Mutating a nanobody against a bacterial DUF1330 protein

The target was a bacterial DUF1330 domain-containing protein.

Target sequence: MNKGYWVVAYRSISDESALKTYGELAGAAIAANGGTLLVRTTGGLEVHEAGLKQRTVVVEFPSFEQAQRTYASDAYQAALRALGTAAERDFRIVEGVDQ

Starting nanobody, numbered sequentially along the chain: ELQLVESGGGLVQAGGSLTVSCAASGSTSRIVLMGWSRQAPGKERELVAEIFSNGKLYYADTVKGRFTISRDNAKNTLYLQMNSLKPEDTAMYYCAARQLLGDGWRSRDYWGQGTQVTVSG

Co-folded model of the target and the binder:
């Protein structure tokens, strides 16, 4: 079964307090649904072409379907309400290659 | 361990106002959101309003502009001021809270027993 991924490139952040609350709620939602945080920008970030020097997040899930269900879950939707318009993001849910 | 008790429901005429309250007691630390949901007979429970730990608010479109959620942290009490009430607002109103557990990765939801709001006319 191929893994599923959230690949999230932030474009801007306009409210750090809202982002912090989102992170607490999103973290709990991800963990409850078997997600593993693989990347959250803490230091190293190199940018080329159209890339932005902004927060980058990658989360791995047991399957593409689980990645989709986690996004739609009540727990994650509450996190999105906390985020509101505090960030603009390129948010992709993608299927991983064969393992 | 966290307990939520709603009060203030009752019968009110269409166009009227009512405030419902939710008293939180017990272990009240690390609550990241509190809110109100409602359930009318024969319908699924729906989210009405939320207040997050940073003070940010959310309202369902059906109540936006008419309802106001607020919290008194000193009293550990959540309020929902409901104005311009309609018969469609008739429901059992439930207080809810989401609390982060000590590991920071798990959470627990708590619900009150509900308070009935009936809008006539």
């Amino acid at each position: 079964m191929n893994k599923g991924y959230w690949v999230v490139a932030y474009r801007s952040i306009s409210d750090e307090s809202a982002l912090k609350t989102y992170g607490e709620l999103a973290g709990a939602a991800i963990a409850a649904n078997g997600g593993t945080l693989l990347v959250r920008t803490t230091g190293g970030l190199e940018v080329h072409e159209a890339g932005l020097k902004q927060r980058t997040v990658v989360v791995e899930f047991p399957s593409f379907e689980q990645a989709q269900r986690t996004y739609a879950s009540d727990a994650y939707q509450a996190a999105l309400r906390a985020l509101g318009t505090a960030a603009e993001r390129d948010f992709r849910i993608v299927e991983g290659v064969d393992q | 361990e966290l307990q939520l008790v709603e009060s203030g429901g009752g019968l009110v005429q269409a166009g009227g106002s009512l405030t419902v309250s939710c008293a939180a007691s017990g272990s009240t630390s690390r609550i990241v959101l509190m809110g109100w949901s409602r359930q009318a007979p024969g319908k699924e429970r729906e989210l009405v309003a939320e207040i997050f730990s940073n003070g940010k608010l959310y309202y369902a479109d059906t109540v936006k502009g008419r309802f106001t959620i607020s919290r008194d942290n000193a009293k550990n009490t959540l309020y929902l001021q409901m104005n311009s009430l309609k018969p469609e607002d008739t429901a059992m109103y439930y207080c809810a809270a989401r609390q982060l557990l000590g590991d920071g990765w798990r959470s627990r939801d708590y619900w009150g027993q509900g308070t009935q709001v009936t809008v006539s006319g």

All structures and mutation effects described here came from computation, not from experimental measurement.

The first variant, N54L+K56P, was strongly disfavored by the calculation relative to the starting nanobody. In the binder's CDR2 loop, Asn54 had hydrogen-bonded to target Ser17, and Lys56 had rested against target Ala82. The variant could not be placed reliably on the target. A leucine side chain cannot form that hydrogen bond, and proline restricts the backbone, so either mutation may have been responsible. The starting design remained the parent, the design on which the next variant was built.

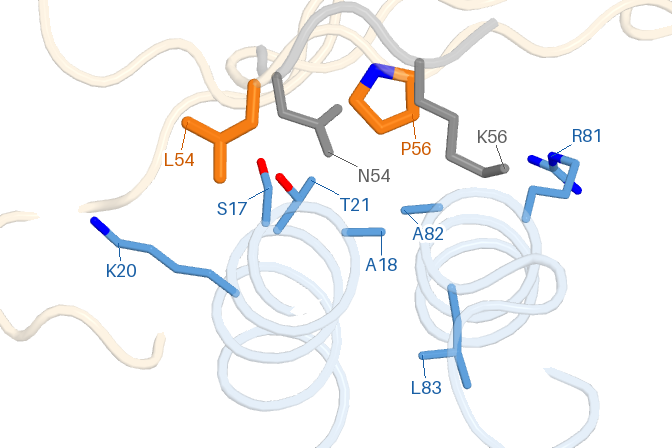
N54L+K56P near target Ser17, Thr21 and Ala82, with old side chains in gray, new ones in orange and target residues in blue. These views use one predicted model apiece and draw its polar contacts as dashes; the description keeps to bonds found in a majority of the models.

V32I+N54D was expected to help, and it became the parent. In CDR1, Val32 had packed against target Leu25, whereas Ile32, larger by one carbon, also reached Thr21 and Glu24 on the same target helix. Asp54 kept the hydrogen bond to target Ser17. Fuller packing against the helix seemed a plausible source of the gain, although the two mutations were not separated.

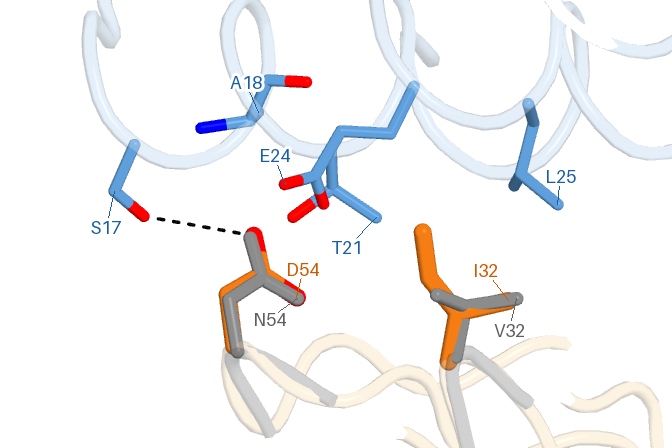
V32I+N54D beside target Ser17, Thr21, Glu24 and Leu25.

L33I+D54F was expected to be a weaker binder and was dropped. In CDR1, Ile33 lay against target Leu25 as leucine had. Phe54 traded the hydrogen bond for packing against target Ser17, Ala18, Thr21 and Ala82. Nearby, binder Lys56 gained a hydrogen bond to the backbone of target Arg81, while binder Phe52 lost its packing with target Thr21. The new contacts apparently did not repay the lost ones, though the changed shape at position 33 may also have mattered.

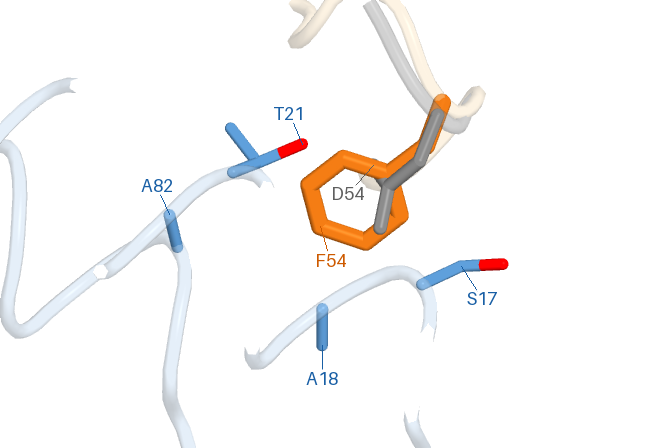
D54F among target Ser17, Ala18, Thr21 and Ala82.

The calculation heavily disfavored I32V+K56G. The parent's Ile32 had covered target Thr21, Glu24 and Leu25, and its Lys56 had met target Ala82, but the variant had no dependable binding geometry. Valine had been tolerated in the starting design, which cast some suspicion on Gly56: glycine removes the side chain and makes a loop more flexible.

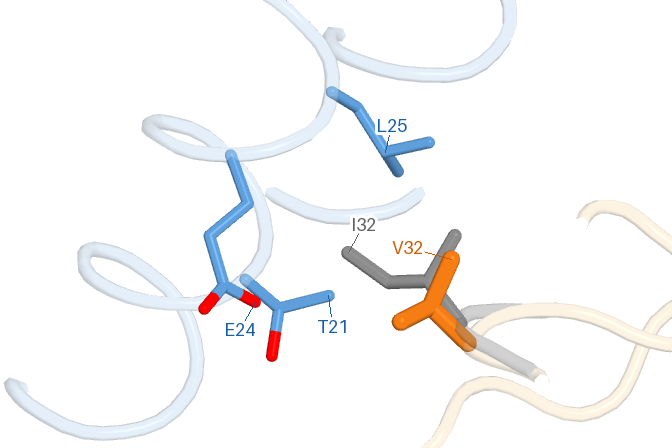
I32V laid onto the parent's pose, beside target Thr21, Glu24 and Leu25.

F52I was expected to hurt severely. Phe52, in the binder's CDR2, had spanned two helical stretches of the target, touching Thr21 and Leu25 on one side and Arg81 and Ala82 on the other. With isoleucine, no convincing complex emerged. Both residues are hydrophobic, so the position probably needed the reach and flat face of the ring as well.

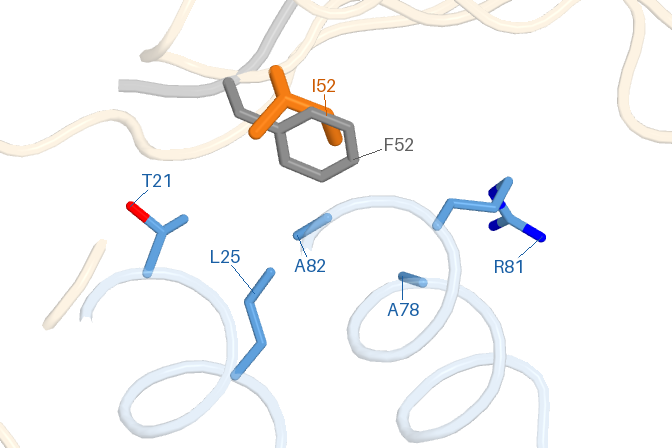
F52I amid target Thr21, Leu25, Arg81 and Ala82.

Y58M gave what was expected to be a much weaker binder. Tyr58 of CDR2 had lain against target Arg81, and with methionine the nanobody's placement became uncertain. An aromatic ring offers arginine a broad, electron-rich surface, which a flexible methionine may have replaced poorly.

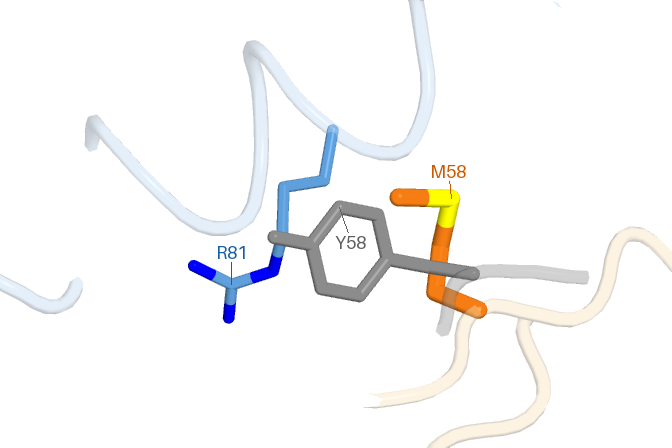
Y58M next to target Arg81.

E50Q+S53Q, both in CDR2, was sharply disfavored. Binder Glu50 had formed a salt bridge with target Arg81, while binder Ser53 had only grazed target Thr21. The variant found no well-defined position on the target. Glutamine keeps roughly the shape of glutamate without its charge, so losing the salt bridge was a likely cause, but extra bulk at position 53 could not be excluded.

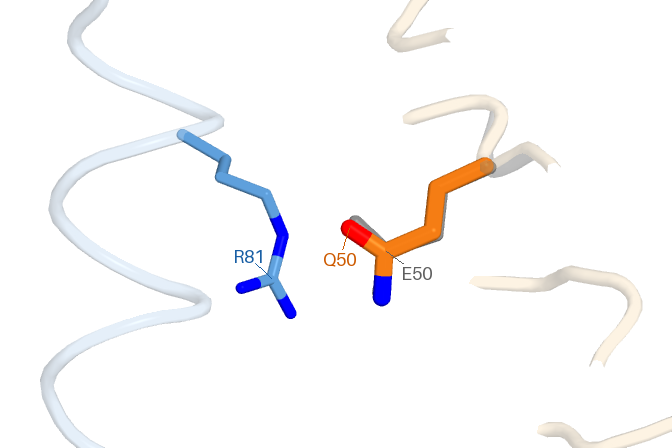
E50Q superimposed on the parent's pose, with target Arg81.

Y58N+R98I was expected to make little difference, and the parent was retained. Asn58 barely reached target Arg81, where tyrosine had packed. In CDR3, Arg98 had brushed target Leu25, Ala75 and Ala78, whereas Ile98 settled against Leu25. Binder Glu50 gained packing with target Arg81, and binder Leu33 lost its packing with target Leu25. Such a result could have meant either two harmless mutations or a loss offset by a gain.

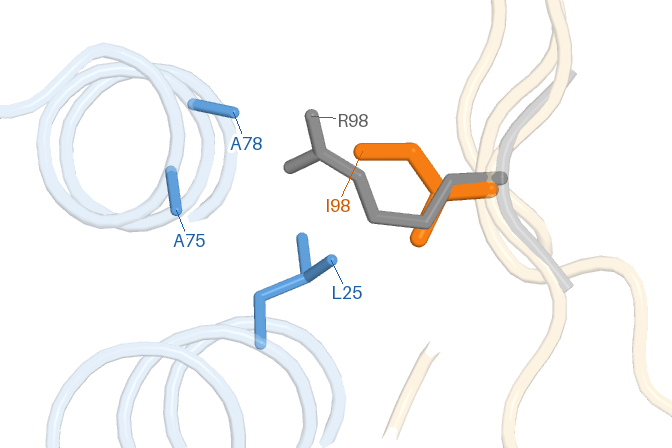
R98I near target Leu25, Ala75 and Ala78.

Y58N alone was expected to hurt greatly. With a small polar residue replacing the ring that had rested on target Arg81, the complex could no longer be modelled with confidence. This implied that R98I had compensated in the preceding variant, perhaps through its hydrophobic contact with target Leu25. Whether R98I would help with the ring still present was not tested.

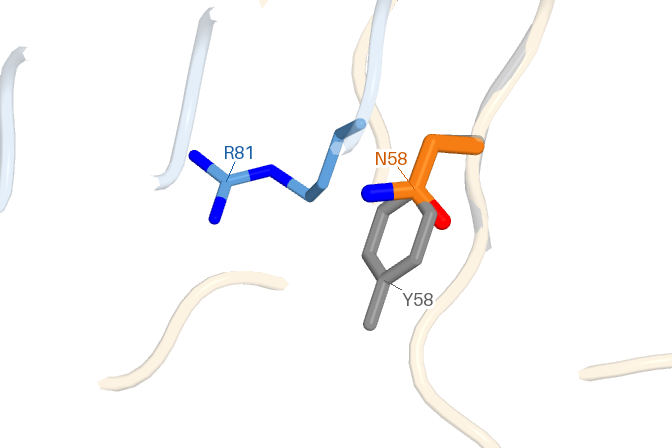
Y58N laid onto the parent's pose, next to target Arg81.

R106S was neither favored nor disfavored, and it was not kept. Arg106 in CDR3 had made only glancing contact with target Ala28, and serine made no consistent contact. The long, charged side chain seemed to have contributed little.

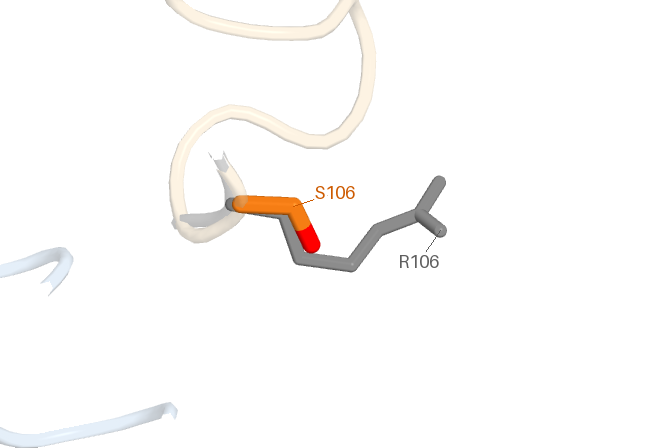
R106S, with no target residue close enough to be drawn.

With R106T, predicted binding stayed about level, so the parent was unchanged. Threonine, like serine, had no lasting contact with the target. Binder Ile32 also lost its packing against target Thr21 and Glu24 without an evident penalty, a reason for caution in crediting those particular contacts with the earlier gain.

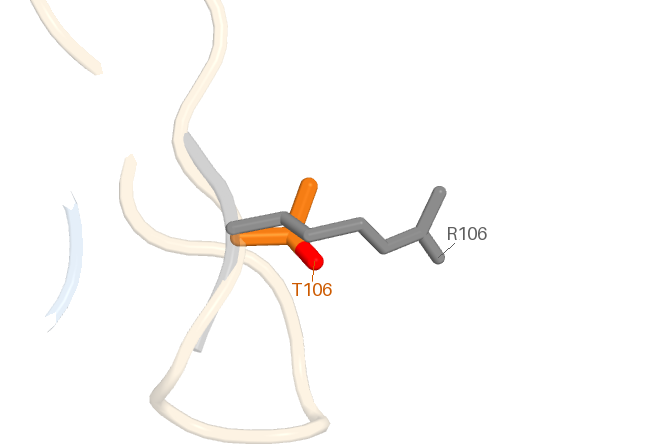
R106T, with no target residue within drawing range.

The calculation favored Y58W, which joined V32I+N54D in the new parent. Trp58 packed against target Arg81 just as tyrosine had, so the gain involved no new partner. Its larger ring system may have covered the arginine better. That reading also fitted the large losses with methionine or asparagine alone, neither of which is aromatic.

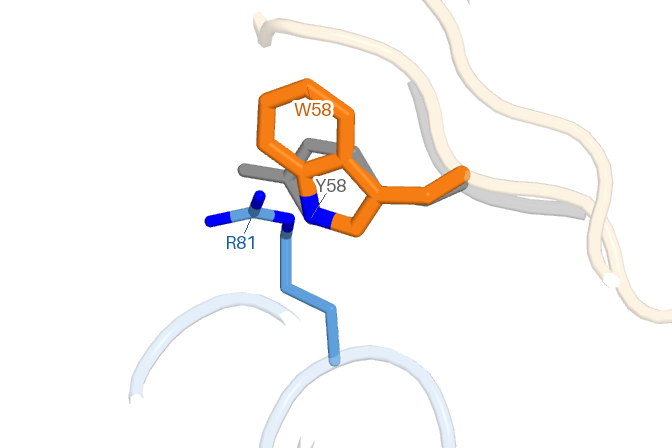
Y58W alongside target Arg81.

F52L+R106F was expected to bind far more weakly than this parent. Binder Phe52 had sat among target Thr21, Leu25, Arg81 and Ala82, and binder Arg106 had skimmed target Ala28; the variant yielded no trustworthy arrangement. Since position 106 had tolerated other changes and F52I had fared badly, the missing ring at 52 was the likelier cause, although Phe106 was never examined alone.

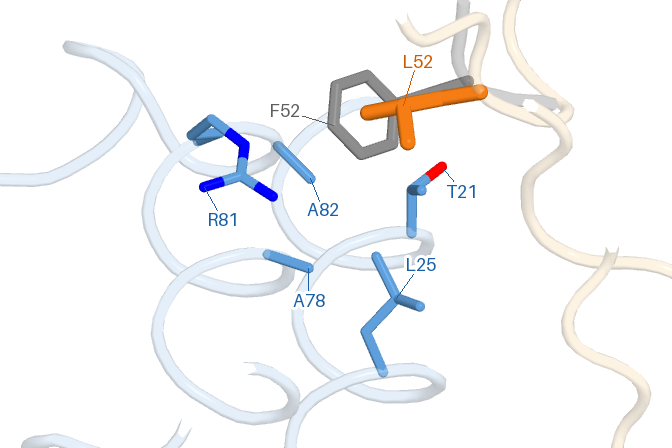
F52L surrounded by target Thr21, Leu25, Ala78, Arg81 and Ala82.

L33R was disfavored by a wide margin. Binder Leu33 had made a hydrophobic contact with target Leu25, and arginine left the binding mode unresolved. A long, positive side chain was probably hard to accommodate on that nonpolar patch, particularly with target Arg81 nearby.

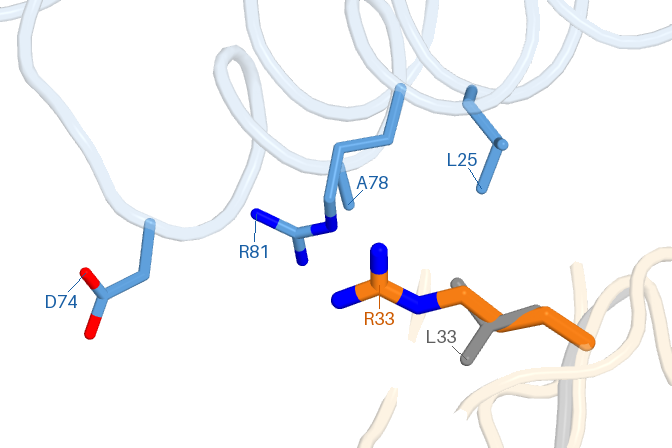
L33R placed on the parent's pose, near target Leu25, Asp74, Ala78 and Arg81.

E50Q+S53N was expected to do substantial harm. In the parent, Glu50 had both packed against target Arg81 and paired with its charge, while Ser53 had scarcely met target Thr21. No reliable complex was obtained. Both variants containing Gln50 had now fared badly, which pointed toward the lost negative charge, though each had also enlarged residue 53.

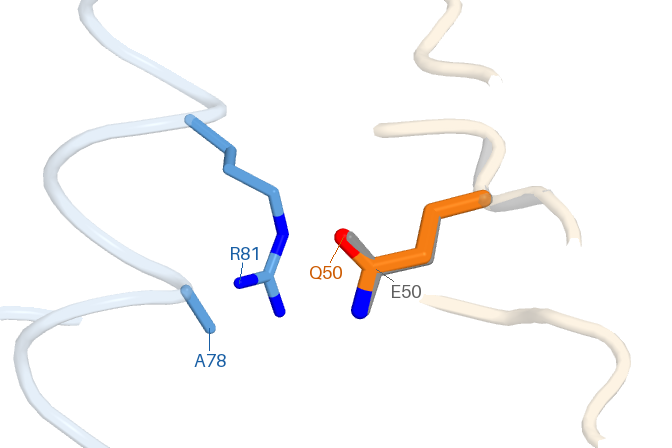
E50Q overlaid on the parent's pose, beside target Ala78 and Arg81.

F52Y was expected to be a far weaker binder. Tyr52 still packed against target Thr21, Arg81 and Ala82, but no longer against Leu25. Binder Ile32 lost its packing with target Thr21, while binder Arg98 gained packing with target Ala75. Tyrosine adds only a hydroxyl group, which may have been too polar or too bulky for this site. An aromatic ring was evidently not sufficient.

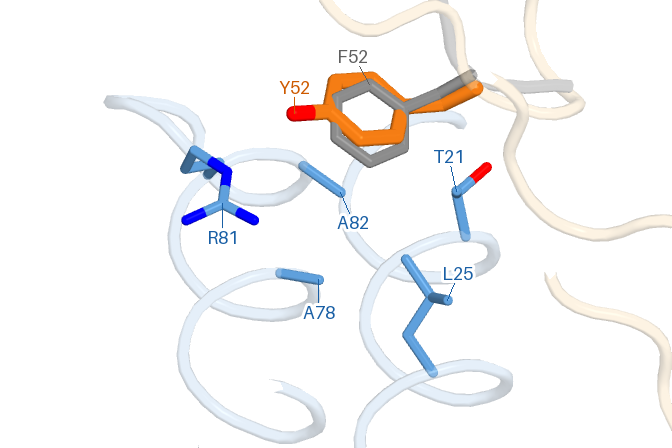
F52Y among target Thr21, Leu25, Ala78, Arg81 and Ala82.

W105D was favored by the calculation and carried forward. In the starting design, Trp105 of CDR3 had packed against target Gly27 and Ala31, but in the parent it only brushed those residues and Ala28. Asp105 likewise made just light contact with target Ala28 and Ala31, so the contacts did not explain the gain. A small, charged residue may simply have suited this peripheral position better than a large, loosely engaged ring.

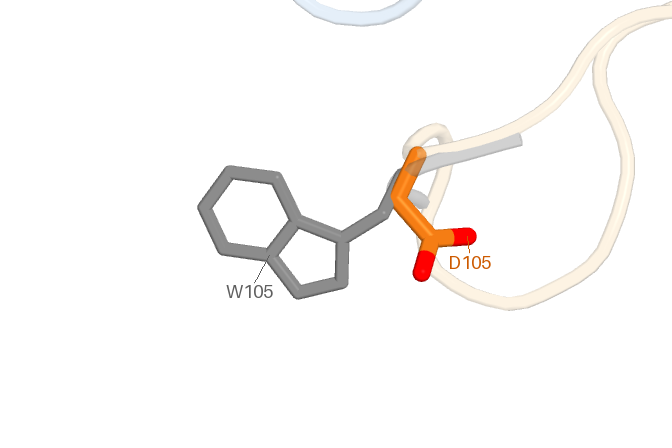
W105D, with no target residue near enough to appear.

E50R+D54F was expected to hurt badly and was discarded. Binder Glu50 had held the salt bridge to target Arg81, while binder Asp54 by now only grazed target Ser17, Ala18 and Thr21. The variant could not be positioned with any certainty. Arg50 would have set one positive charge against another, a plausible cause, but Phe54 had also appeared in an earlier disfavored variant and may have contributed.

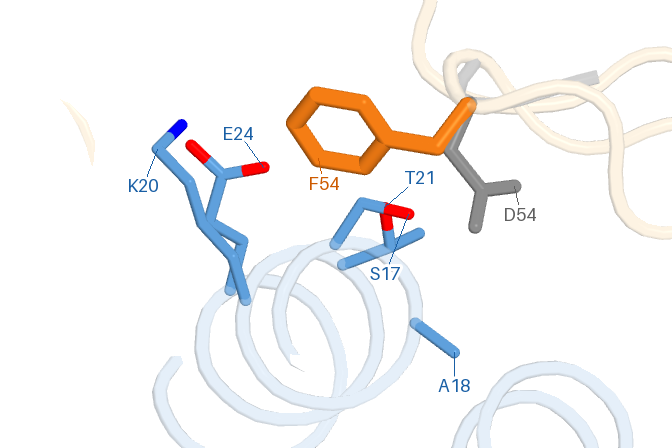
D54F laid onto the parent's pose, near target Ser17, Ala18 and Thr21.

The best design overall was V32I+N54D+Y58W+W105D. It was expected to be a much stronger binder than the starting nanobody, and its interface was modelled with confidence.

Final sequence: ELQLVESGGGLVQAGGSLTVSCAASGSTSRIILMGWSRQAPGKERELVAEIFSDGKLWYADTVKGRFTISRDNAKNTLYLQMNSLKPEDTAMYYCAARQLLGDGDRSRDYWGQGTQVTVSG

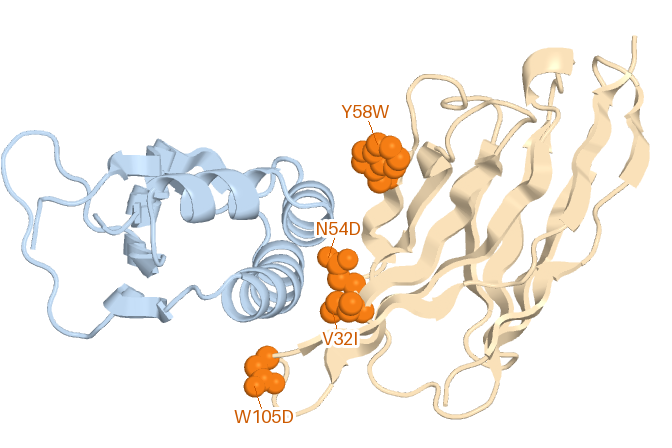
The whole final complex, with the target in pale blue, the binder in pale orange and the side chains changed from the start as orange spheres.

Taken together, the predictions favored a binder that covered target Leu25 with nonpolar side chains and surrounded target Arg81 with negative charge and close packing. Binder Phe52 linked these two regions, and every variant that replaced it was strongly disfavored, even the one with tyrosine. Around target Arg81, the preferred binder residues were an acidic Glu50 and a large aromatic at 58, ideally tryptophan, with the untested framework residue Leu47 adding packing. Along target Thr21, Glu24 and Leu25, the contacts came from the binder's aliphatic Ile32, Leu33 and Leu100, the last also untested.

At the edges, the predictions accepted a small polar residue at binder position 54, preferred aspartate to tryptophan at 105, and were indifferent among arginine, serine and threonine at 106. They argued against arginine at 33 and against removing the ring at 58 without compensation. On the less direct evidence of paired mutations, they also argued against neutralizing or reversing the charge at 50, placing a bulky hydrophobic residue at 54, and putting glycine or proline at 56.